Mutating a nanobody against an Acuticoccus STAS domain-containing protein

The target is a STAS domain-containing protein from Acuticoccus, possibly just one domain of it: MSDLTVELETLDDVVVFICNGRVDSNTAKTLQSTVIGRIQEGADHVVMDLANTNYISSAGLRVILMAGKQIKSAGGRFVLCGMQPSVRDVFEVTGFLRLFEICHSREEAVSAAQ

The starting binder is a nanobody, numbered sequentially rather than by an antibody scheme: QVQLAETGGGLVQPGGARTLSCAASESVTRLLFIGWYRQAPGKPRELVAEIMGAGLTNYGDSLKGRFTISRDNAANTVNLQMNNLAPEDTALYYCNAYLYRRGEVDEYWGQGTQVTVSS

Here is the predicted structure of the unmutated complex.
């Protein structure tokens, strides 16, 4: 059974999405509804923590691209962190590494997003 | 500015096949995504298929298996093969692309091509 849970934490003005599990073509819908929904409700300083995500499909990459674009349009900050090697490799081969601000830890990412 | 031009729409009998083509003014291998969305009357626009510059593909949930996206680098097109068409596939089909340039990600849409499957 493929599960994804997205926990939400707010530190000062930074909204942190903690992604647990696989982001495949099915679970990308959950990521989209949660993340894009919160951004549309006003979150504009955002961290996405991928430390517990070991797989991301092209559908998942599209959600992350949409989130980054919407945050940028709002004048905010969008920072990724905690990428496992398997996910980082996907970002590298797809050319996505250059599109985003990426930190090693959640603490670094929250500081960068402030 | 990326221009996207769709061709291949038209009237098709049920069970038939059709190939849509999207010609891009930018190299299709440099686009982050290029692909197809469709919008049937009274319904929201939905993803049909897309391909990334690295060759990764993604399909809409209900369309996988009958539709195939491919990239023709020589013609600089992205093609959608549609097989076993049914009346519910009747829609305006749009080419969509995302390009990274000078630190910006921009989205582009074509004008659309109508596919009509007669009942």
């Amino acid at each position: 059974m493929s599960d994804l849970t997205v926990e939400l934490e707010t530190l000062d003005d930074v909204v942190v999405f903690i992604c647990n599990g696989r982001v495949d073509s099915n679970t990308a819908k959950t990521l989209q509804s949660t993340v894009i929904g919160r951004i549309q409700e006003g979150a504009d300083h955002v961290v996405m923590d991928l430390a517990n995500t070991n797989y991301i499909s092209s559908a998942g990459l599209r959600v992350i691209l949409m989130a980054g674009k919407q945050i940028k349009s709002a004048g905010g900050r969008f920072v990724l962190c905690g990428m496992q090697p398997s996910v980082r490799d996907v970002f590298e081969v797809t050319g996505f590494l250059r599109l985003f601000e990426i930190c090693h830890s959640r603490e670094e990412a929250v500081s960068a997003a402030q | 500015q990326v221009q996207l031009a769709e061709t291949g729409g038209g009237l098709v009998q049920p069970g038939g096949a059709r190939t849509l083509s999207c010609a891009a003014s930018e190299s299709v291998t440099r686009l982050l995504f290029i692909g197809w969305y469709r919008q049937a009357p009274g319904k929201p626009r939905e993803l049909v298929a897309e391909i990334m510059g690295a060759g990764l593909t993604n399909y809409g949930d209900s369309l996988k298996g009958r539709f195939t996206i491919s990239r023709d680098n020589a013609a600089n097109t992205v093609n959608l093969q549609m097989n076993n068409l049914a009346p519910e596939d009747t829609a305006l089909y749009y080419c969509n692309a995302y390009l990274y340039r000078r630190g910006e990600v921009d989205e582009y849409w074509g004008q659309g091509t109508q596919v009509t499957v007669s009942s």

Every complex described here is a predicted structure, and every effect on binding is computed from its interface rather than measured.

What does Asn96Glu, in the binder's CDR3, do to the starting design? The mutation is predicted to be deleterious and is not kept. Asn96 forms a hydrogen bond with the target's Arg62, whereas the candidate cannot be placed reliably on the target. Glutamate could in principle pair with arginine, so the contacts leave this result unexplained.

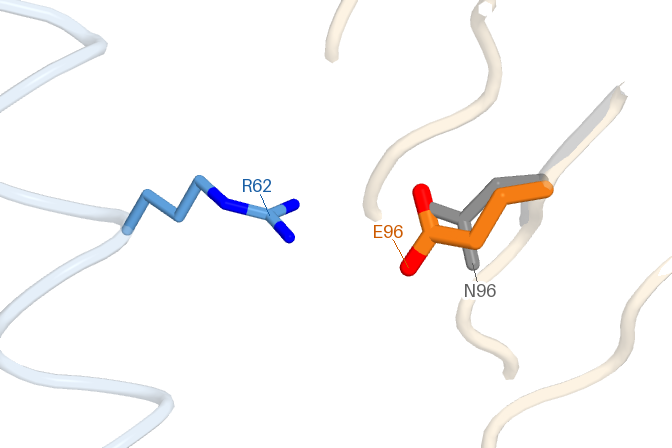
Asn96Glu is shown with the old side chain in gray, the new one in orange and the target's Arg62 in blue. Throughout, dashed lines are the polar contacts of just the one model drawn; the text follows the consensus of the predictions, so the two can differ.

How does Leu56Gly in CDR2 fare? Predicted binding is greatly reduced, so leucine stays. Leu56 only grazes the target's Ser58 and Thr94, yet with glycine no dependable binding arrangement emerges. Removing the side chain may cost some nonpolar cover, or glycine may make the loop too flexible.

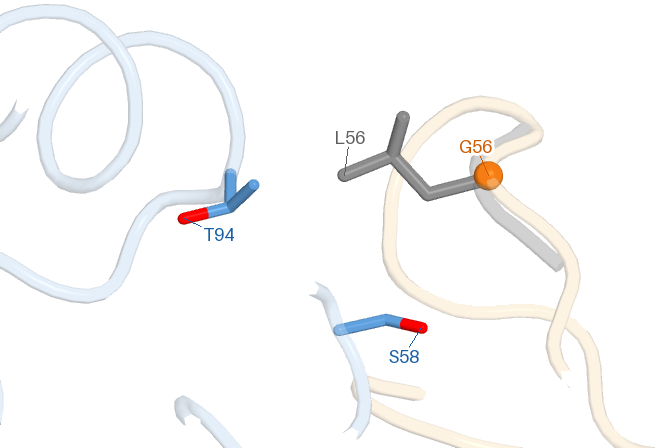
Leu56Gly is overlaid on the earlier pose, beside the target's Ser58 and Thr94.

What about Leu56His at the same position? The predicted effect is negative, though less severe than with glycine, and the starting design stands. The candidate's position is uncertain, leaving no clear replacement for leucine's light contact with the target's Ser58 and Thr94. A rigid, polar ring may suit this spot less than an aliphatic chain.

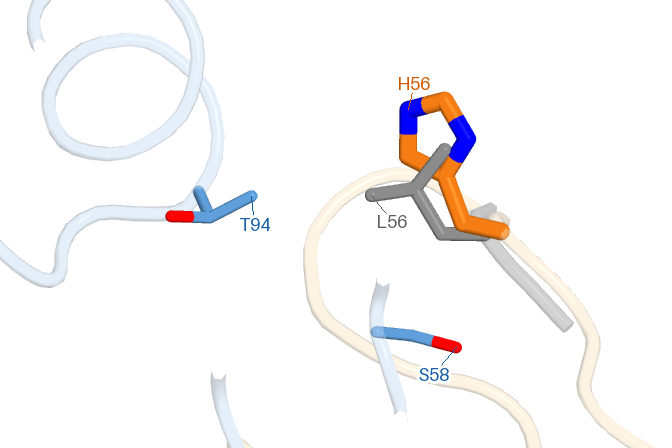
Leu56His is superimposed on the earlier pose, with the target's Ser58 and Thr94.

What follows from Glu50Gly, also in CDR2? It is predicted to be strongly deleterious and is discarded. Glu50 lies against the target's Arg62 and forms a salt bridge with it. Glycine has neither the reach nor the charge to do so, which probably explains why the candidate has no well-defined placement.

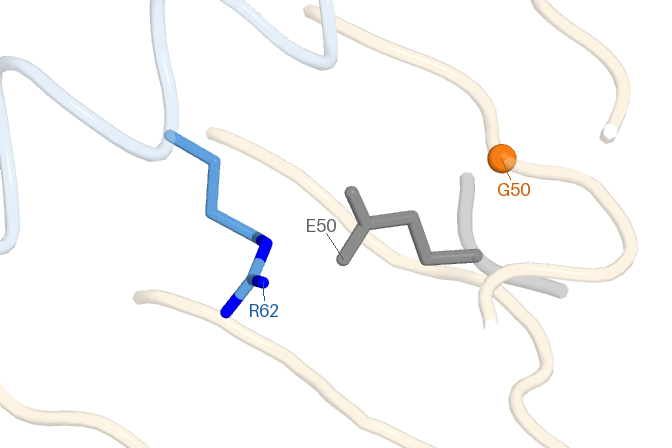
Glu50Gly is shown with the target's Arg62.

How do Gly103Leu and Glu104Tyr act together in CDR3? They sharply reduce predicted binding, and neither is retained. In the starting design, the target's Lys72 makes a hydrogen bond with the binder's Gly103 backbone and a salt bridge with its Glu104. The candidate yields no trustworthy complex. Tyrosine removes the charge and leucine restricts the backbone, so either could be responsible.

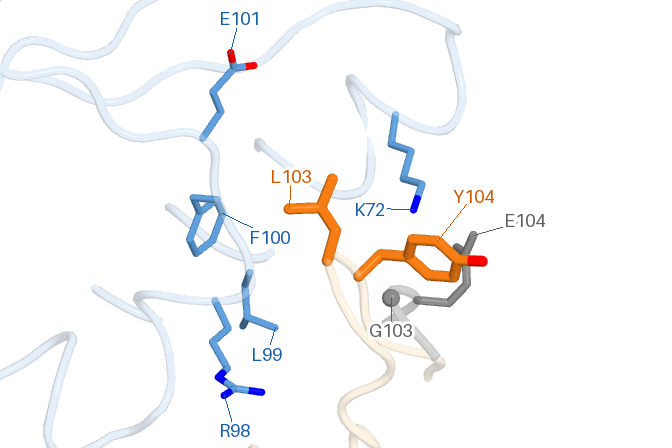
Gly103Leu and Glu104Tyr are overlaid on the earlier pose, near target residues including Lys72, Arg98 and Leu99.

What happens when Asn58Thr in CDR2 is combined with Val105Pro in CDR3? Predicted binding is essentially unchanged, and the starting design remains the best design so far. Thr58 gives up asparagine's contact with the target's Ala59. Pro105 still rests on the target's Leu65 but lacks valine's backbone hydrogen bond to Lys69.

Elsewhere, the binder's Asp106 and Glu107 gain salt bridges to the target's Lys69 and Arg62, respectively, while its Asp61 and Gly103 lose their links to the target's Lys29 and Lys72. These gains and losses may roughly cancel.

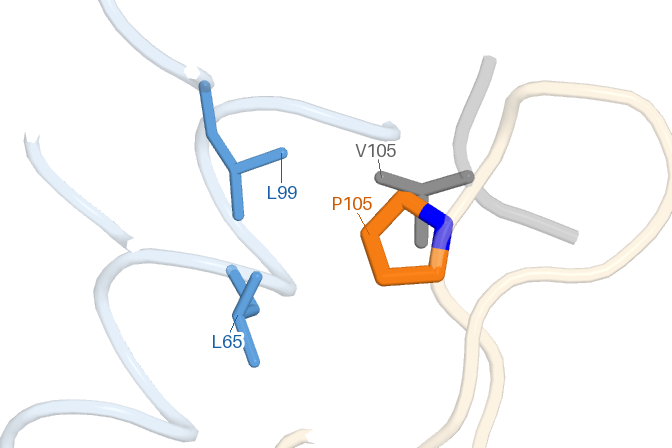
Val105Pro is shown with the target's Leu65 and Leu99.

What is the effect of Leu56Met in CDR2? Predicted binding is improved, and this candidate becomes the best design so far. Where leucine only brushes the target's Ser58 and Thr94, methionine settles against its Ser57, Ser58 and Val90. The longer, unbranched chain seems able to follow the surface and reach the valine while remaining nonpolar.

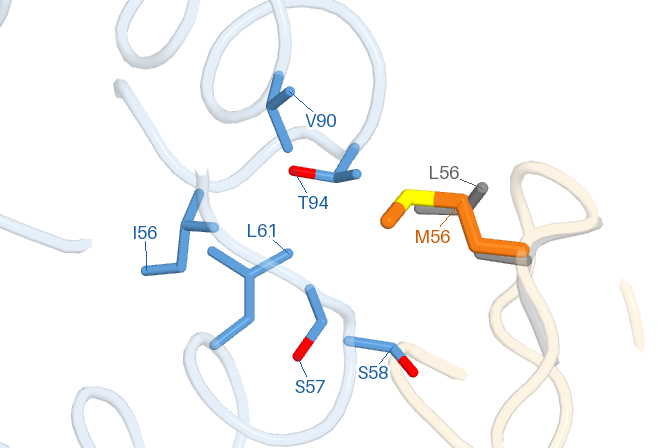
Leu56Met is shown among target residues including Ser57, Ser58, Val90 and Thr94.

With Met56 in place, what does Tyr98Glu in CDR3 do? The predicted effect is strongly positive, and Glu98 joins Met56 in the best design so far. The tyrosine hydrogen-bonds to the target's Arg62 and leans on both Arg62 and Leu65. Glutamate instead makes salt bridges with the target's Arg62 and Lys69.

Some packing is lost, as the binder's Leu32 leaves the target's Leu65 and its Phe33 leaves the target's Ser58 and Leu61. Placing a negative charge between basic side chains of the target helix appears to outweigh that cost.

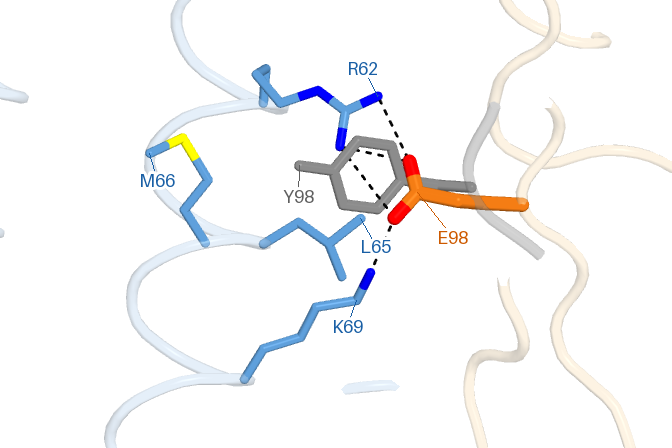
Tyr98Glu is shown with the target's Arg62, Leu65, Met66 and Lys69.

How does this design respond to Asn58Phe in CDR2? Predicted binding falls steeply, so asparagine stays. Asn58 sits against the target's Ala59, and the phenylalanine candidate has no reliable bound position. An aromatic ring may be too bulky where the binder approaches so small a residue.

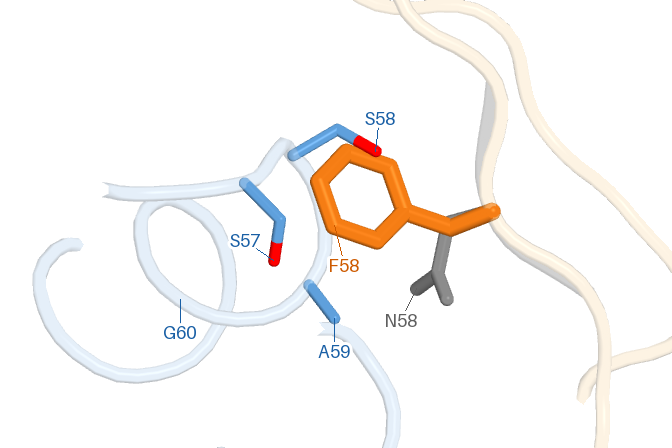
Asn58Phe is overlaid on the earlier pose, beside the target's Ser57, Ser58, Ala59 and Gly60.

What comes of Val105Met in CDR3? The mutation is predicted to be highly deleterious and is dropped. In the best design so far, Val105 lies against the target's Lys69, whereas methionine contacts its Leu65 and Leu99. Those nonpolar partners look suitable, so the contacts do not readily explain the loss. Perhaps a compact residue fits better beside the lysine, which also pairs with the binder's Glu98.

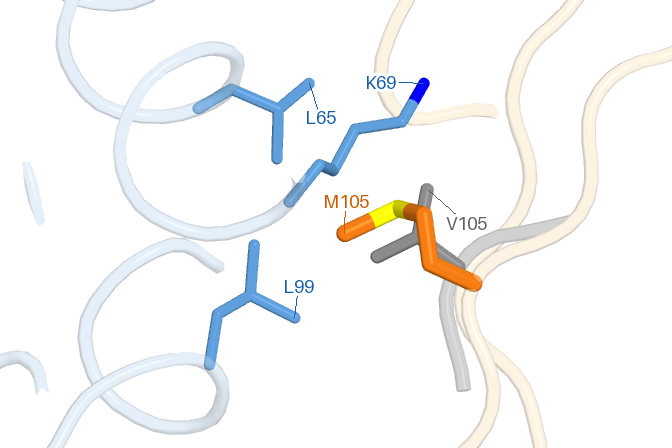
Val105Met is shown with the target's Leu65, Lys69 and Leu99.

Where does Glu50Leu in CDR2 lead? Its predicted effect is strongly negative, and glutamate is retained. The salt bridge to the target's Arg62 gives way to a glancing contact. Since leucine supplies bulk and still fares badly, as glycine does, the negative charge is probably what matters here.

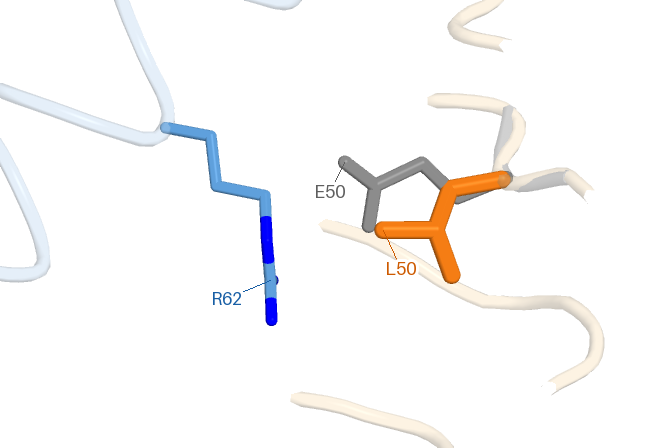
Glu50Leu is shown beside the target's Arg62.

What does Asn58Trp do in CDR2? It greatly reduces predicted binding and is set aside. Asparagine fits against the target's Ala59, but with tryptophan the complex cannot be modelled with any certainty. Together with the phenylalanine result, this suggests too little room for a large ring, whereas the small threonine is tolerated in its paired candidate.

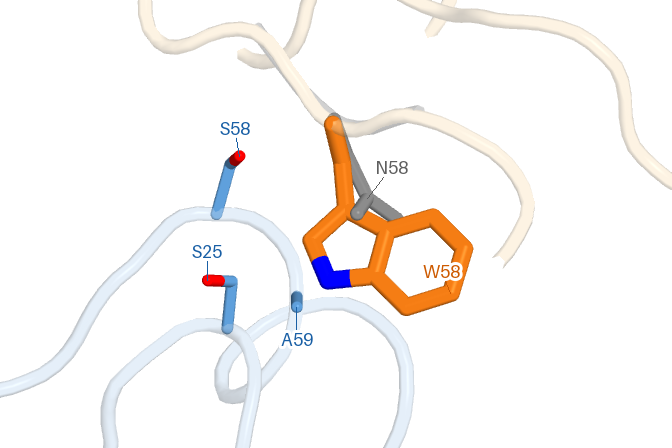
Asn58Trp is superimposed on the earlier pose, with the target's Ser25, Ser58 and Ala59.

How does a candidate with Leu32Ile in CDR1 and Met56Gln in CDR2 compare? The pair is predicted to be strongly deleterious and is not carried forward. Beforehand, Leu32 touches the target's Phe96 and Leu99, and Met56 lies along its Ser57, Ser58, Leu61 and Val90. Afterwards, the binder's placement is unresolved. Isoleucine moves a branch toward the backbone and glutamine adds polarity, so either might disturb this packing.

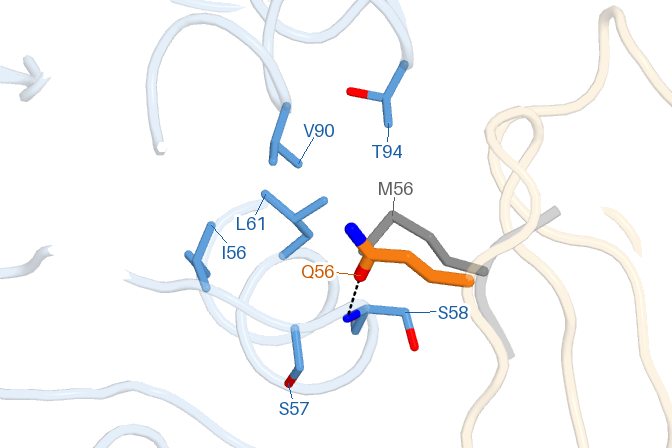
Met56Gln is shown among target residues including Ser57, Ser58, Leu61 and Val90.

What results from Thr57Asp in CDR2 together with Tyr100Asp in CDR3? The combination is predicted to be beneficial, and both mutations enter the best design so far. Asp57 preserves threonine's backbone hydrogen bond to the target's Ser58. Tyr100 rests against the target's Arg98 and Leu99, while Asp100 keeps the leucine contact and forms a salt bridge with the arginine.

The binder's Val105 also reaches the target's Leu99, and its Gly103 loses the backbone hydrogen bond to the target's Lys72. The new charge pair is a plausible source of the gain, but this candidate alone cannot separate the mutations.

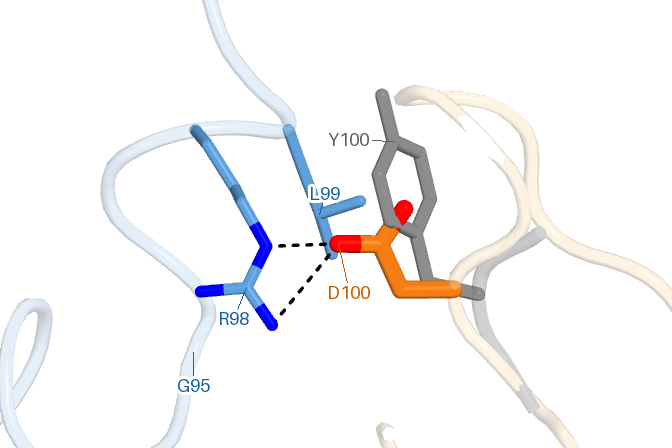
Tyr100Asp is shown with the target's Gly95, Arg98 and Leu99.

What does Met56Arg in CDR2 do on this background? Predicted binding is much reduced, so methionine stays. Met56 lies against the target's Ser57 and Ser58, whereas arginine merely skims its Val90 and Val93.

The binder's Glu50 and Asn58 gain hydrogen bonds to the target's Ser58, but its Phe33 parts from the target's Leu65, and its Met52 from the target's Leu61 and Phe96. A long, charged side chain beside valines may shift the binder away from its hydrophobic contacts.

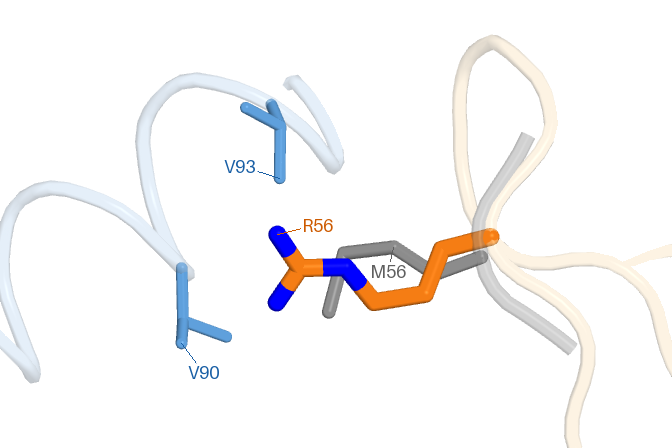
Met56Arg is shown near the target's Val90 and Val93, with the old binder overlaid on the new pose.

How does Leu32Met in CDR1 turn out? The predicted effect is large and negative, and leucine is kept. Leu32 nestles against the target's Phe96 and Leu99, while the methionine candidate finds no convincing position. Both side chains are nonpolar, so this patch may depend on leucine's particular shape.

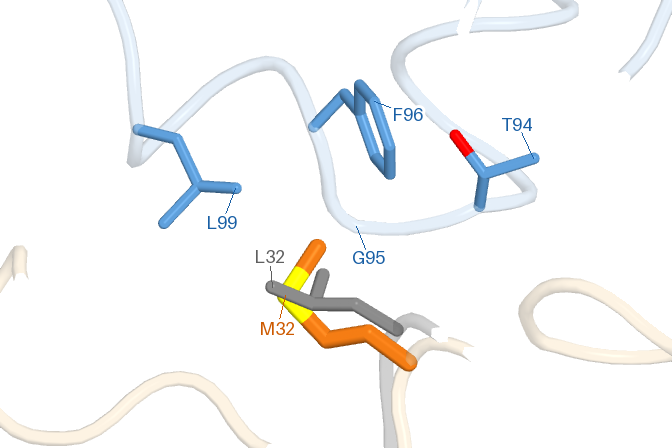
Leu32Met is shown with the target's Thr94, Gly95, Phe96 and Leu99.

What happens with Asp57Glu in CDR2 and Asp100His in CDR3? Together they are predicted to be highly deleterious, and both aspartates remain. Asp57 makes a backbone hydrogen bond to the target's Ser58, and Asp100 pairs with its Arg98 while touching Leu99. The candidate's contacts are too uncertain to describe. Losing the charge opposite the arginine could explain the result, although the longer side chain at binder position 57 may contribute.

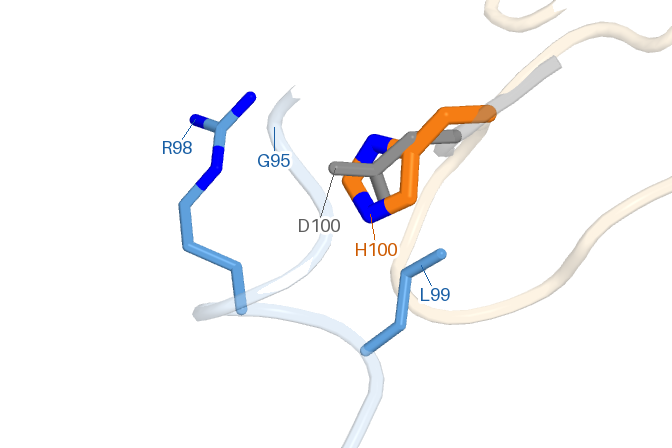
Asp100His is shown beside the target's Gly95, Arg98 and Leu99.

What if Asp100Tyr restores the original CDR3 residue while Asp57 stays? Predicted binding drops sharply, and the reversal is not adopted. Tyrosine still contacts the target's Arg98 and Leu99, but the salt bridge is gone. This candidate isolates binder position 100 and supports the inference that its charge drives the earlier gain from the paired aspartates.

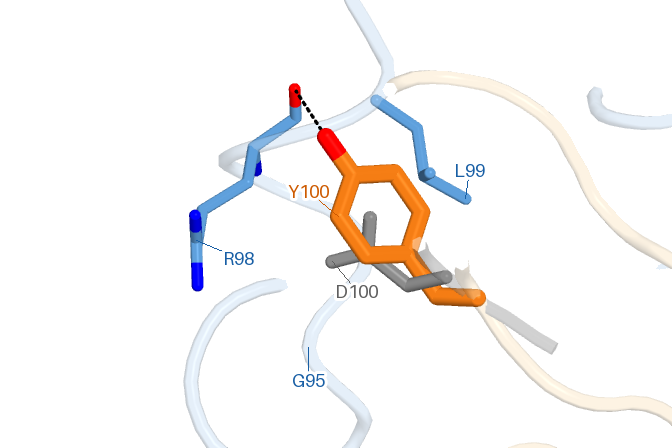
Asp100Tyr is shown with the target's Gly95, Arg98 and Leu99.

What is the effect of Phe33Leu in CDR1? It is predicted to be strongly deleterious, so phenylalanine stays. The ring spans the target's Leu61, Arg62, Leu65 and Phe96, of which leucine reaches only Leu65 and Phe96.

The binder's Leu32, Met52 and Met56 pick up contacts with the target's Gly95, Arg62 and Thr94, respectively, while its Ala54 and Asn58 lose theirs with the target's Thr94 and Ala59. The interface seems to rearrange around the smaller residue without replacing what the ring provides.

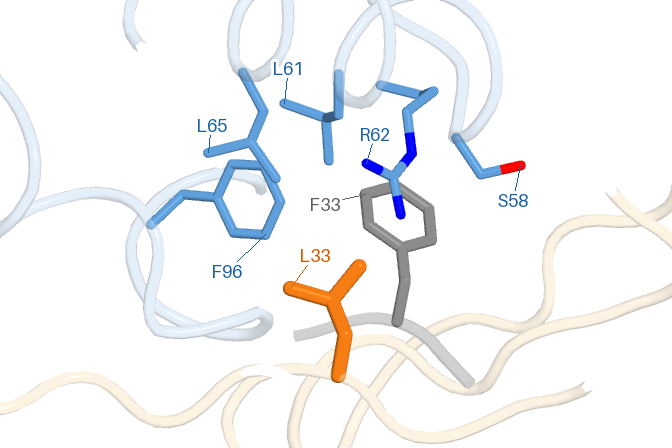
Phe33Leu is shown with the target's Ser58, Leu61, Arg62, Leu65 and Phe96.

The best design overall carries Leu56Met, Thr57Asp, Tyr98Glu and Tyr100Asp. Its interface is modelled with confidence, and its predicted binding is greatly improved over the start.

Its sequence is: QVQLAETGGGLVQPGGARTLSCAASESVTRLLFIGWYRQAPGKPRELVAEIMGAGMDNYGDSLKGRFTISRDNAANTVNLQMNNLAPEDTALYYCNAELDRRGEVDEYWGQGTQVTVSS

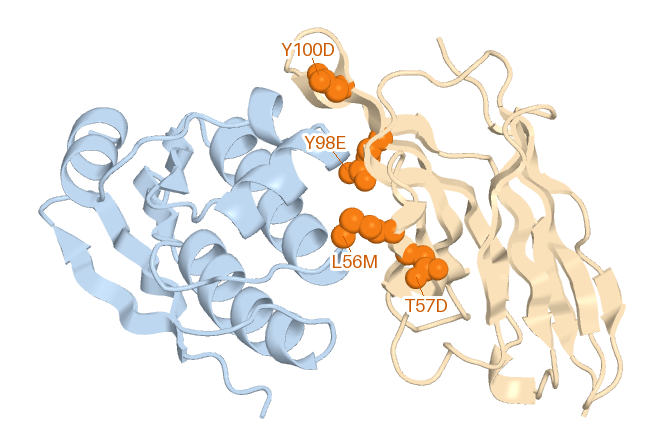
The whole final complex is shown with the target in pale blue, the binder in pale orange and the side chains that differ from the start as orange spheres.

Against this target, the predictions favor well-placed acidic side chains around a closely fitted hydrophobic center. The binder's Glu50 pairs with the target's Arg62, its Glu98 with Arg62 and Lys69, and its Asp100 with Arg98, and single mutations support each choice. The binder's Asp61, Glu104 and Glu107 add salt bridges to the target's Lys29, Lys72 and Lys69, respectively, although none is tested alone.

For the nonpolar surface formed by the target's Leu61, Leu65, Phe96 and Leu99, the predictions favor leucine at binder position 32 and phenylalanine at 33, alongside the untested Met52. They also favor a flexible, nonpolar methionine at binder position 56 and compact residues at 58 and 105. The binder's Asp57 contributes a backbone hydrogen bond, with no demonstrated advantage from its side chain.

The changes to avoid in the binder, on these predictions, are removing the acids at 50, 98 or 100, shrinking Phe33, putting large rings at 58, placing glycine or a polar or basic residue at 56, and substituting methionine at 32 or 105. Negative charge also appears to need the proper position, since glutamate at binder position 96 reduces predicted binding even though the asparagine it replaces touches the target's Arg62.